Side-chain changes in a nanobody designed against DarP

The target is the gammaproteobacterial ribosomal maturation protein DarP: MSEHHLPPDSIGEHDEEYLGPSKSQVKREAHAAQALGVGLAELDSEALDRLPITDRLRDAVEQLKATRSRGAAKRQRQYIGRLMREEDVEAIETALRRLDPNSPENQRRQMQAEAWRDALIDDHEAITRFIDSYPAVDVQHLRQLQRSARTEAAREEYGKASRALFLEVRDVIEAAGDMNDEGTNPA

The starting nanobody, numbered sequentially along its chain, is: QVQLQESGGGLVQAGGSLRLSCAASGSGSFIDLMGWYRQAPGKEREQVAGISITGTTYYADSVKGRFTISRDNDTVYLQMNSLKPEDTAVYYCAALAFSSENPSTRTRYWGQGTQVTVSS

Here is the predicted structure of the unmutated complex.
Amino acid sequence: MSEHHLPPDSIGEHDEEYLGPSKSQVKREAHAAQALGVGLAELDSEALDRLPITDRLRDAVEQLKATRSRGAAKRQRQYIGRLMREEDVEAIETALRRLDPNSPENQRRQMQAEAWRDALIDDHEAITRFIDSYPAVDVQHLRQLQRSARTEAAREEYGKASRALFLEVRDVIEAAGDMNDEGTNPA
Amino acid sequence: QVQLQESGGGLVQAGGSLRLSCAASGSGSFIDLMGWYRQAPGKEREQVAGISITGTTYYADSVKGRFTISRDNDTVYLQMNSLKPEDTAVYYCAALAFSSENPSTRTRYWGQGTQVTVSS
Repeated sequence: MSEHHLPPDSIGEHDEEYLGPSKSQVKREAHAAQALGVGLAELDSEALDRLPITDRLRDAVEQLKATRSRGAAKRQRQYIGRLMREEDVEAIETALRRLDPNSPENQRRQMQAEAWRDALIDDHEAITRFIDSYPAVDVQHLRQLQRSARTEAAREEYGKASRALFLEVRDVIEAAGDMNDEGTNPA
Repeated sequence: QVQLQESGGGLVQAGGSLRLSCAASGSGSFIDLMGWYRQAPGKEREQVAGISITGTTYYADSVKGRFTISRDNDTVYLQMNSLKPEDTAVYYCAALAFSSENPSTRTRYWGQGTQVTVSS
């Protein structure tokens, strides 16, 4: 009664932008969400486990992988499309970027984290600049990591402490990047 | 395999405009992200703009407000306005697609590149 009687003719379609998204836009958005959800079936289970998807979507994606019948696969893809409407697509896309270590965003973040790790090892006072840039950091933990990495560097030892410092810095930068994609370099 | 064909590059005076386009073939519904990178002589390749299949966009700070990315299925467009000599570079289309050959992540594909030259 309501929706399949709505389009009176083709003449009024551009006027629909005042009342919300056009019918054509809604269809494109639904197809895009379905395409993304179906694309997840190309990922292995380990990669899927790192995505912020519901158990229902993960199970539906795994079932698509196992589906051999053309008709059953078509129905499963449509089901995945419906489930995607209830998912946080922005969070899924953010997680997908983090899966791609060679993405430009991840390469920039890795270089930035390496620069901060090196600064924190070379300069005791760099921690003040880092905290100013990333005030949500666990300062006590970061100080412990800095001390350990500086002691390690002074002994010219294997880089376990340096790596731990890098990982913490990178995680802090990544968390801040969800709200600010510029980041900040050491002085 | 995804193949990318760019077009629309060329020579333009500063302040002018160009529109780049890139069509993907052999892709189907599994291309997620499309976008543009550029590389000037002696510089590292940098991402200029990107757009996901769901419409989420990214722009480098150096082009915000001047460049607009848009997407129609597996064709991506970059409208470049108010061009500056520092925009001179080879511009590469890129696509990031889901592939069973690389199940731990998505696969990145590159176009051949198109030259953009902005004269002062």

The site is largely helical, with leucines flanked by acidic residues. Binder F98 in CDR3 rests against target L43 and L96, while binder S52, T54 and T56 in CDR2 hydrogen-bond to target E93. All structures and binding effects are computed, not measured, and may be mistaken. Each candidate modifies the template, the best binder so far.

1. Y58→N/F98→Y/R106→E alters Y58, which has no steady partner, the leucine-facing F98, and R106, which salt-bridges target D100. Carrying these changes, the binder is predicted to attach far less firmly. No reliable pose emerges; glutamate may repel D100, but the changes cannot be separated.

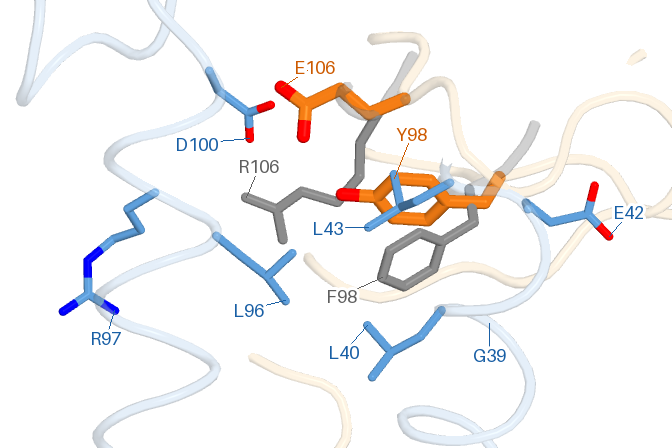
F98→Y/R106→E overlaid on the template pose near target L43, L96 and D100, with old side chains gray, new ones orange and target residues blue. The close-ups each come from a single predicted structure, whose polar contacts are dashed; the text counts only contacts that most of the models share.

2. F98→Y alone adds a hydroxyl to the ring touching target L43 and L96. The template remains much the better predicted binder. The placement is uncertain, perhaps because a polar group is costly among leucines.

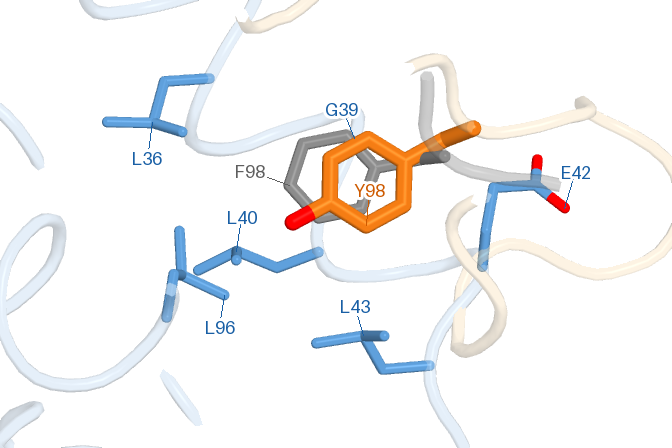
F98→Y on the template pose, beside target L43 and L96.

3. T56→G/S104→R/R108→F replaces a hydrogen-bond partner of target E93, a serine grazing target D44 and A47, and an arginine grazing target N102. The combination greatly reduces predicted affinity. No dependable model results; losing the threonine hydroxyl may contribute.

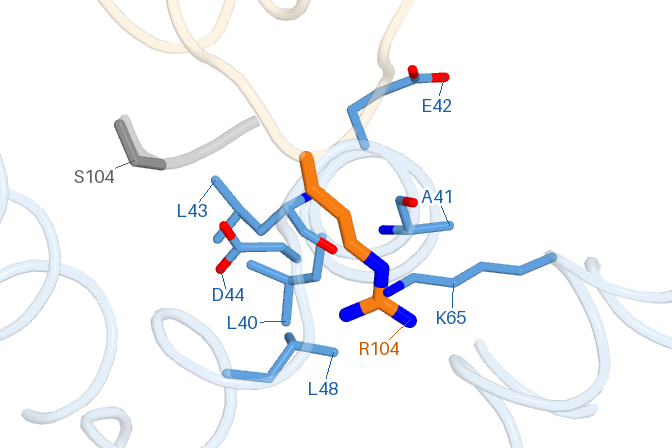
S104→R on the template pose, near target E42 and D44.

4. D32→Y/S104→R replaces an aspartate close to target E93 and the serine near target D44. With both, the binder is expected to attach far more firmly, and it becomes the template. In a shifted pose, Y32 contacts target L36 and L96, R104 forms a backbone hydrogen bond with target E42, and binder P103 leaves target D44. Trading charge repulsion for hydrophobic packing plausibly helps.

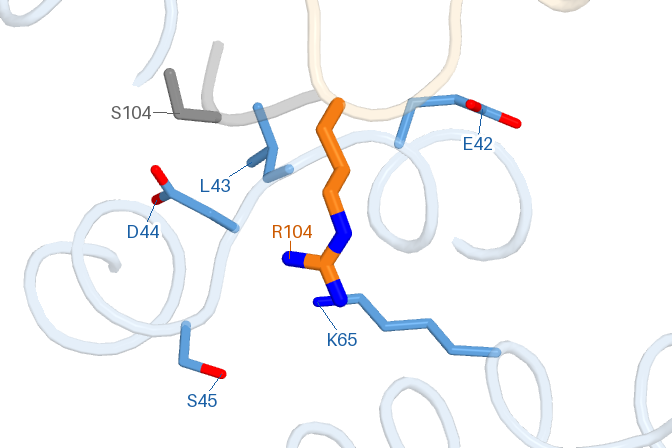
S104→R near target E42 and D44, with the previous binder overlaid on the new pose.

5. S52→A/T54→V/Y58→R removes hydroxyls bonded to target E93 and a ring now touching target R97. The template is predicted to bind far better. The candidate has no convincing pose; it may leave E93 short of partners and set arginine against arginine.

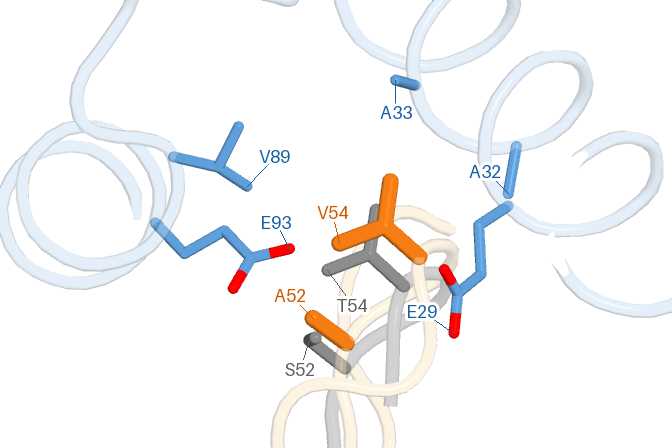
S52→A/T54→V beside target A32, V89 and E93.

6. F30→L shrinks a CDR1 residue lying against target A35 and L36. The change enhances predicted affinity and is kept. L30 retains A35, binder T54 gains target A33, and binder F98 gains target L40, although binder Y32 loses L36. The smaller side chain may let the other loops settle closer.

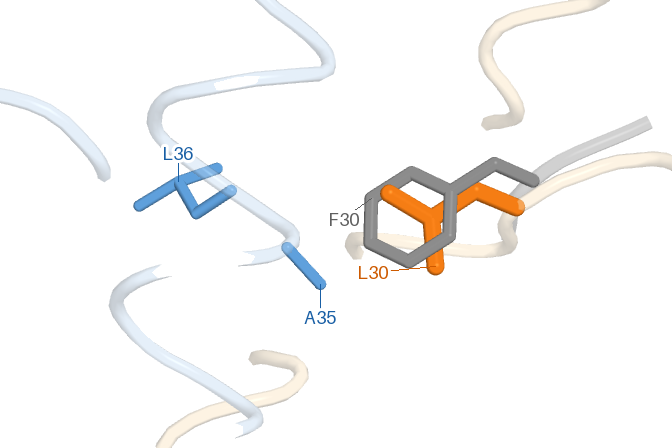
F30→L beside target A35 and L36.

7. R104→S removes an arginine that now only brushes target E42. The binder is predicted to attach about as firmly, so the template stands. Serine just reaches target D44. Arginine seems dispensable here, suggesting that D32→Y drove the gain in candidate 4.

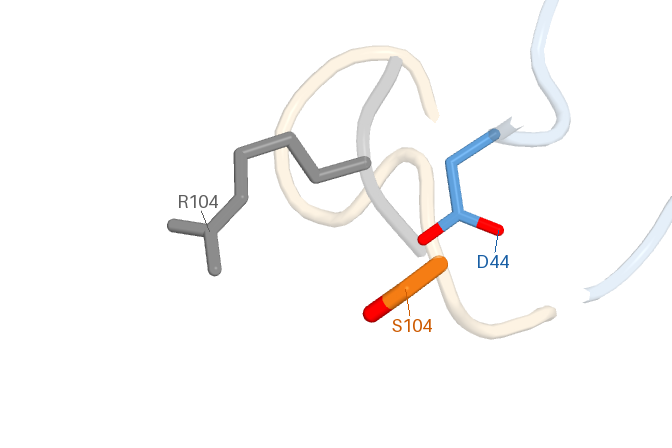
R104→S near target D44, with the template overlaid on the new pose.

8. L33→R/I53→F changes residues resting on target R97 and A32, respectively. The template remains by far the stronger predicted binder. No trustworthy pose is found. Arginine could repel R97, and phenylalanine could crowd the helix.

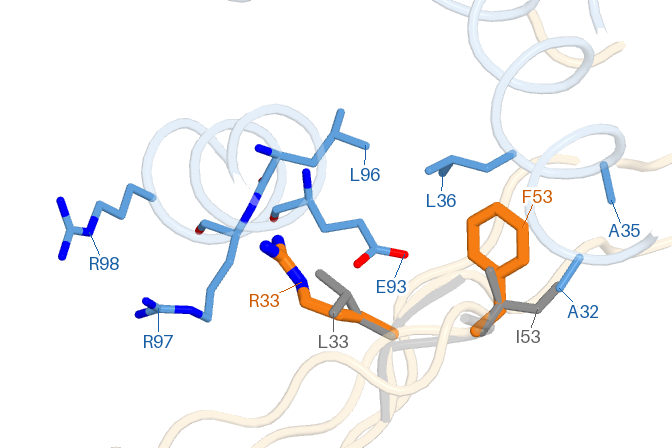
L33→R/I53→F on the template pose, near target A32 and R97.

9. T56→H/F98→Q alters a threonine touching target E90 and E93 and the ring now surrounded by target L36, L40, L43 and L96. The pair sharply reduces predicted affinity. The complex is poorly defined, possibly because polar glutamine cannot replace the ring's packing.

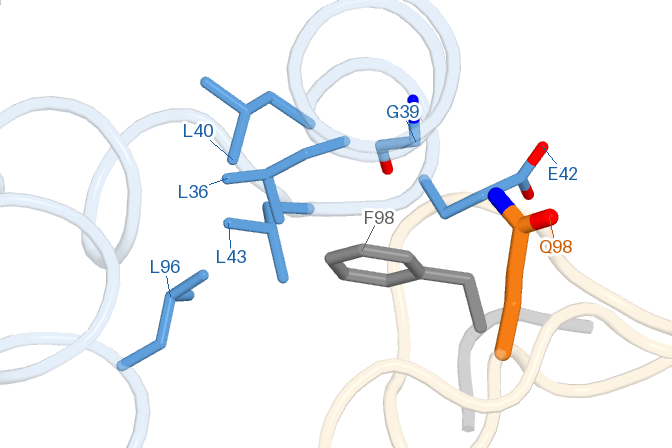
F98→Q on the template pose, among target L36, L40, L43 and L96.

10. R106→P replaces an arginine now lying against target L43. The template is the better predicted binder. Proline only skims target L96, L99 and P101, and the pose shifts, separating binder Y37 from target E105 and binder E44 from target R108. In this setting, proline apparently gains too little to offset those losses.

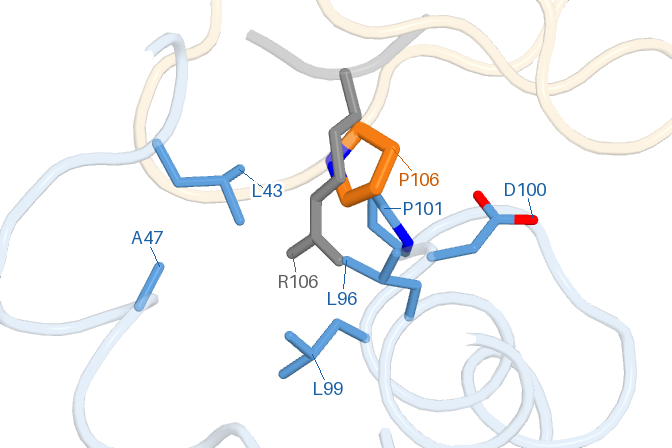
R106→P near target L43, L96, L99 and P101.

11. L30→I/T54→K/F98→Y changes the residues touching target A35, E93 and the leucine cluster, respectively. So changed, the binder is expected to attach much less firmly. There is no reliable structure, but F98→Y was already unfavorable alone, and lysine may not fit the threonine's space.

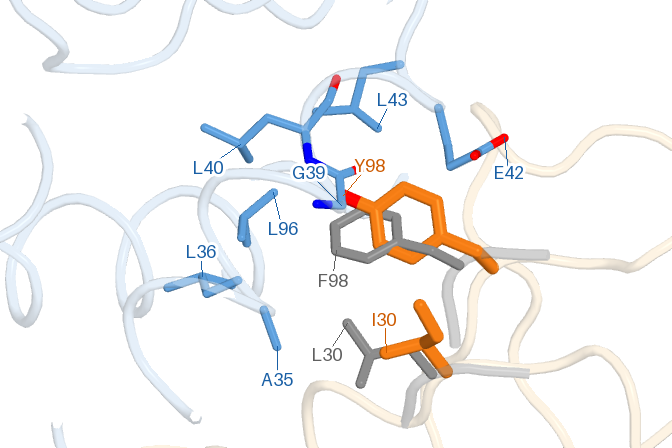
L30→I/F98→Y on the template pose, near target A35, L43 and L96.

12. S52→E/F98→L replaces a hydroxyl bonded to target E93 and the ring among the target leucines. The template far outperforms this candidate in predicted binding. No clear pose emerges. Glutamate probably repels E93, and leucine may underfill the ring's site.

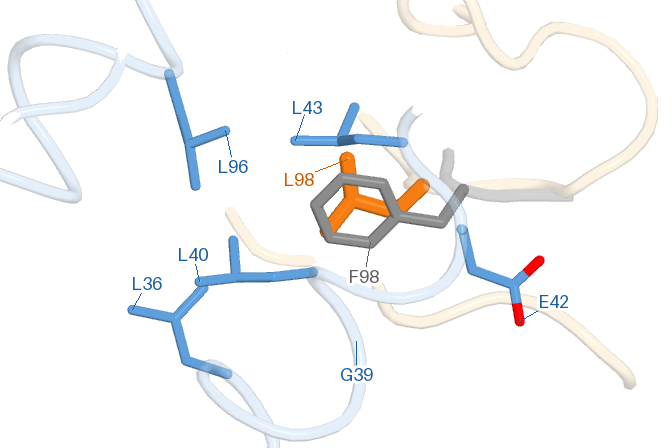
F98→L among target L36, L40, L43 and L96.

13. F98→Y/S100→F/R108→D alters that same ring, a serine brushing target E42, and an arginine now salt-bridged to target D100. Together they greatly reduce predicted affinity. The placement is unresolved; aspartate near D100 may add repulsion to the tyrosine's cost.

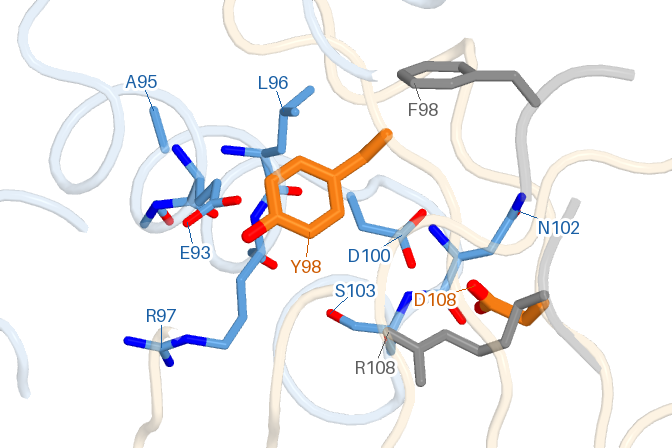
F98→Y/R108→D on the template pose, near target L96, D100 and N102.

14. L30→F/Y32→F/R106→P changes residues touching target A35, L96 and L43, respectively. Carrying all three, the binder is predicted to attach more firmly and becomes the template. The pose shifts: F30 meets target L36, G39, E42 and L43, F32 meets target L96 and R97, and P106 sits against target L99 and D100. Binder P103 regains its backbone bond to target D44. F30 and P106 each fared worse in single comparisons, so the gain probably depends on the combination and its new pose.

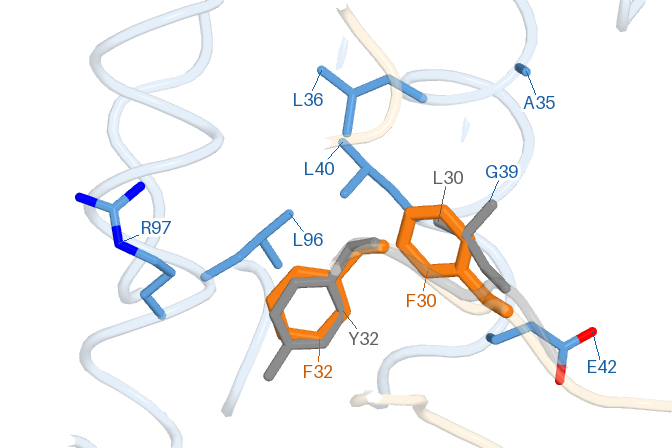
L30→F/Y32→F near target L36, G39, L96 and R97, with the previous binder overlaid on the new pose.

15. F98→H/P103→F/P106→A replaces the ring on target L43, L96 and L99, and the prolines against target D44 and D100. The template is predicted to bind much better. No credible pose results. Histidine is more polar than phenylalanine, and losing both prolines may loosen CDR3.

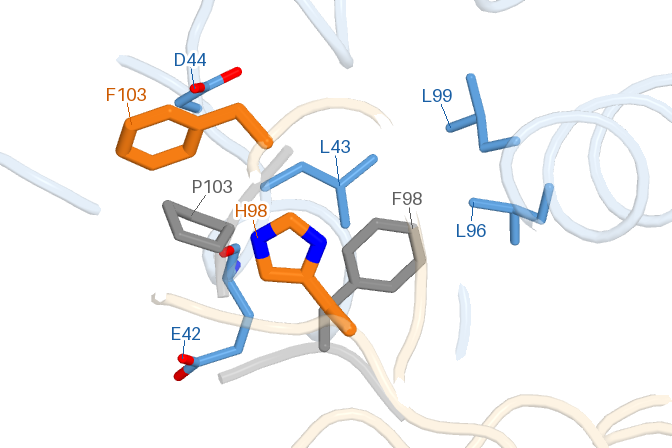
F98→H/P103→F on the template pose, near target L43, D44 and L96.

16. F98→Y/R104→V alters the leucine-bound ring and an arginine now salt-bridged to target D44 and E46. The pair reduces predicted affinity. Y98 keeps target L43 and L96 and hydrogen-bonds to the latter's backbone, but loses target L99; V104 makes only glancing contacts. The new bond probably cannot repay the lost packing and salt bridges.

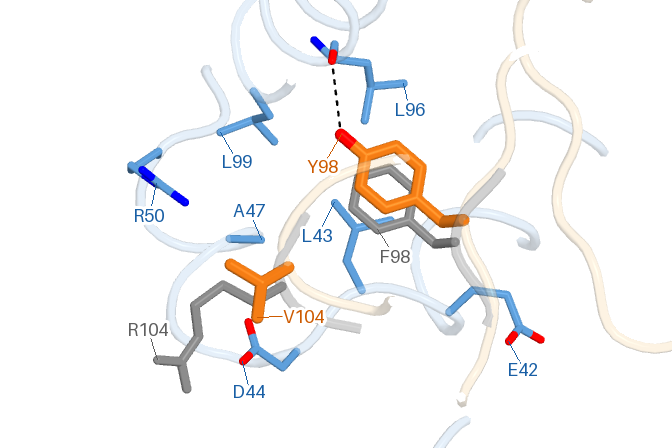
F98→Y/R104→V near target L43, D44, L96 and L99.

The best design is candidate 14, which carries D32→F/S104→R/R106→P relative to the start and is predicted to bind far better than it: QVQLQESGGGLVQAGGSLRLSCAASGSGSFIFLMGWYRQAPGKEREQVAGISITGTTYYADSVKGRFTISRDNDTVYLQMNSLKPEDTAVYYCAALAFSSENPRTPTRYWGQGTQVTVSS

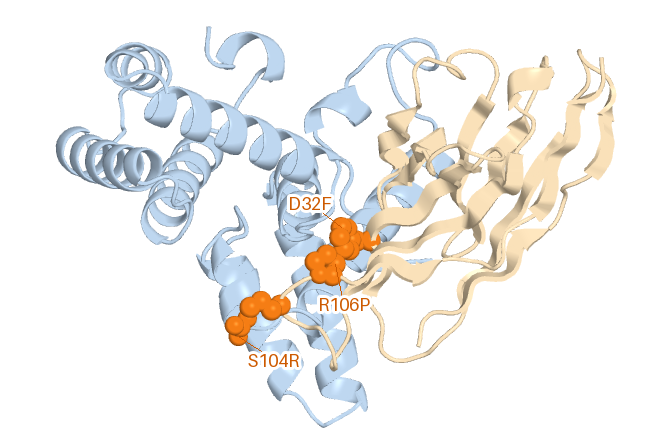
The final complex, with DarP pale blue, the binder pale orange, and side chains differing from the start as orange spheres.

The predictions favor a hydrophobic center with polar partners for DarP's surrounding acids. Binder position 98 prefers phenylalanine against target L43 and L96: every candidate replacing it fares worse, although only tyrosine is tested alone. Binder position 32 favors an uncharged aromatic ring, and the best designs keep aliphatic L33 and I53 and small hydroxyl residues at 52 and 54 for target E93. In the final pose, binder P103 bonds to the backbone of target D44, while binder R104 pairs with target D44 and E46, and binder R108 with target D100. The choices at binder positions 30 and 106 appear to depend on the pose. The predictions discourage acidic side chains near target E93 or D100, polar groups among the leucines and, less certainly, added bulk in CDR2.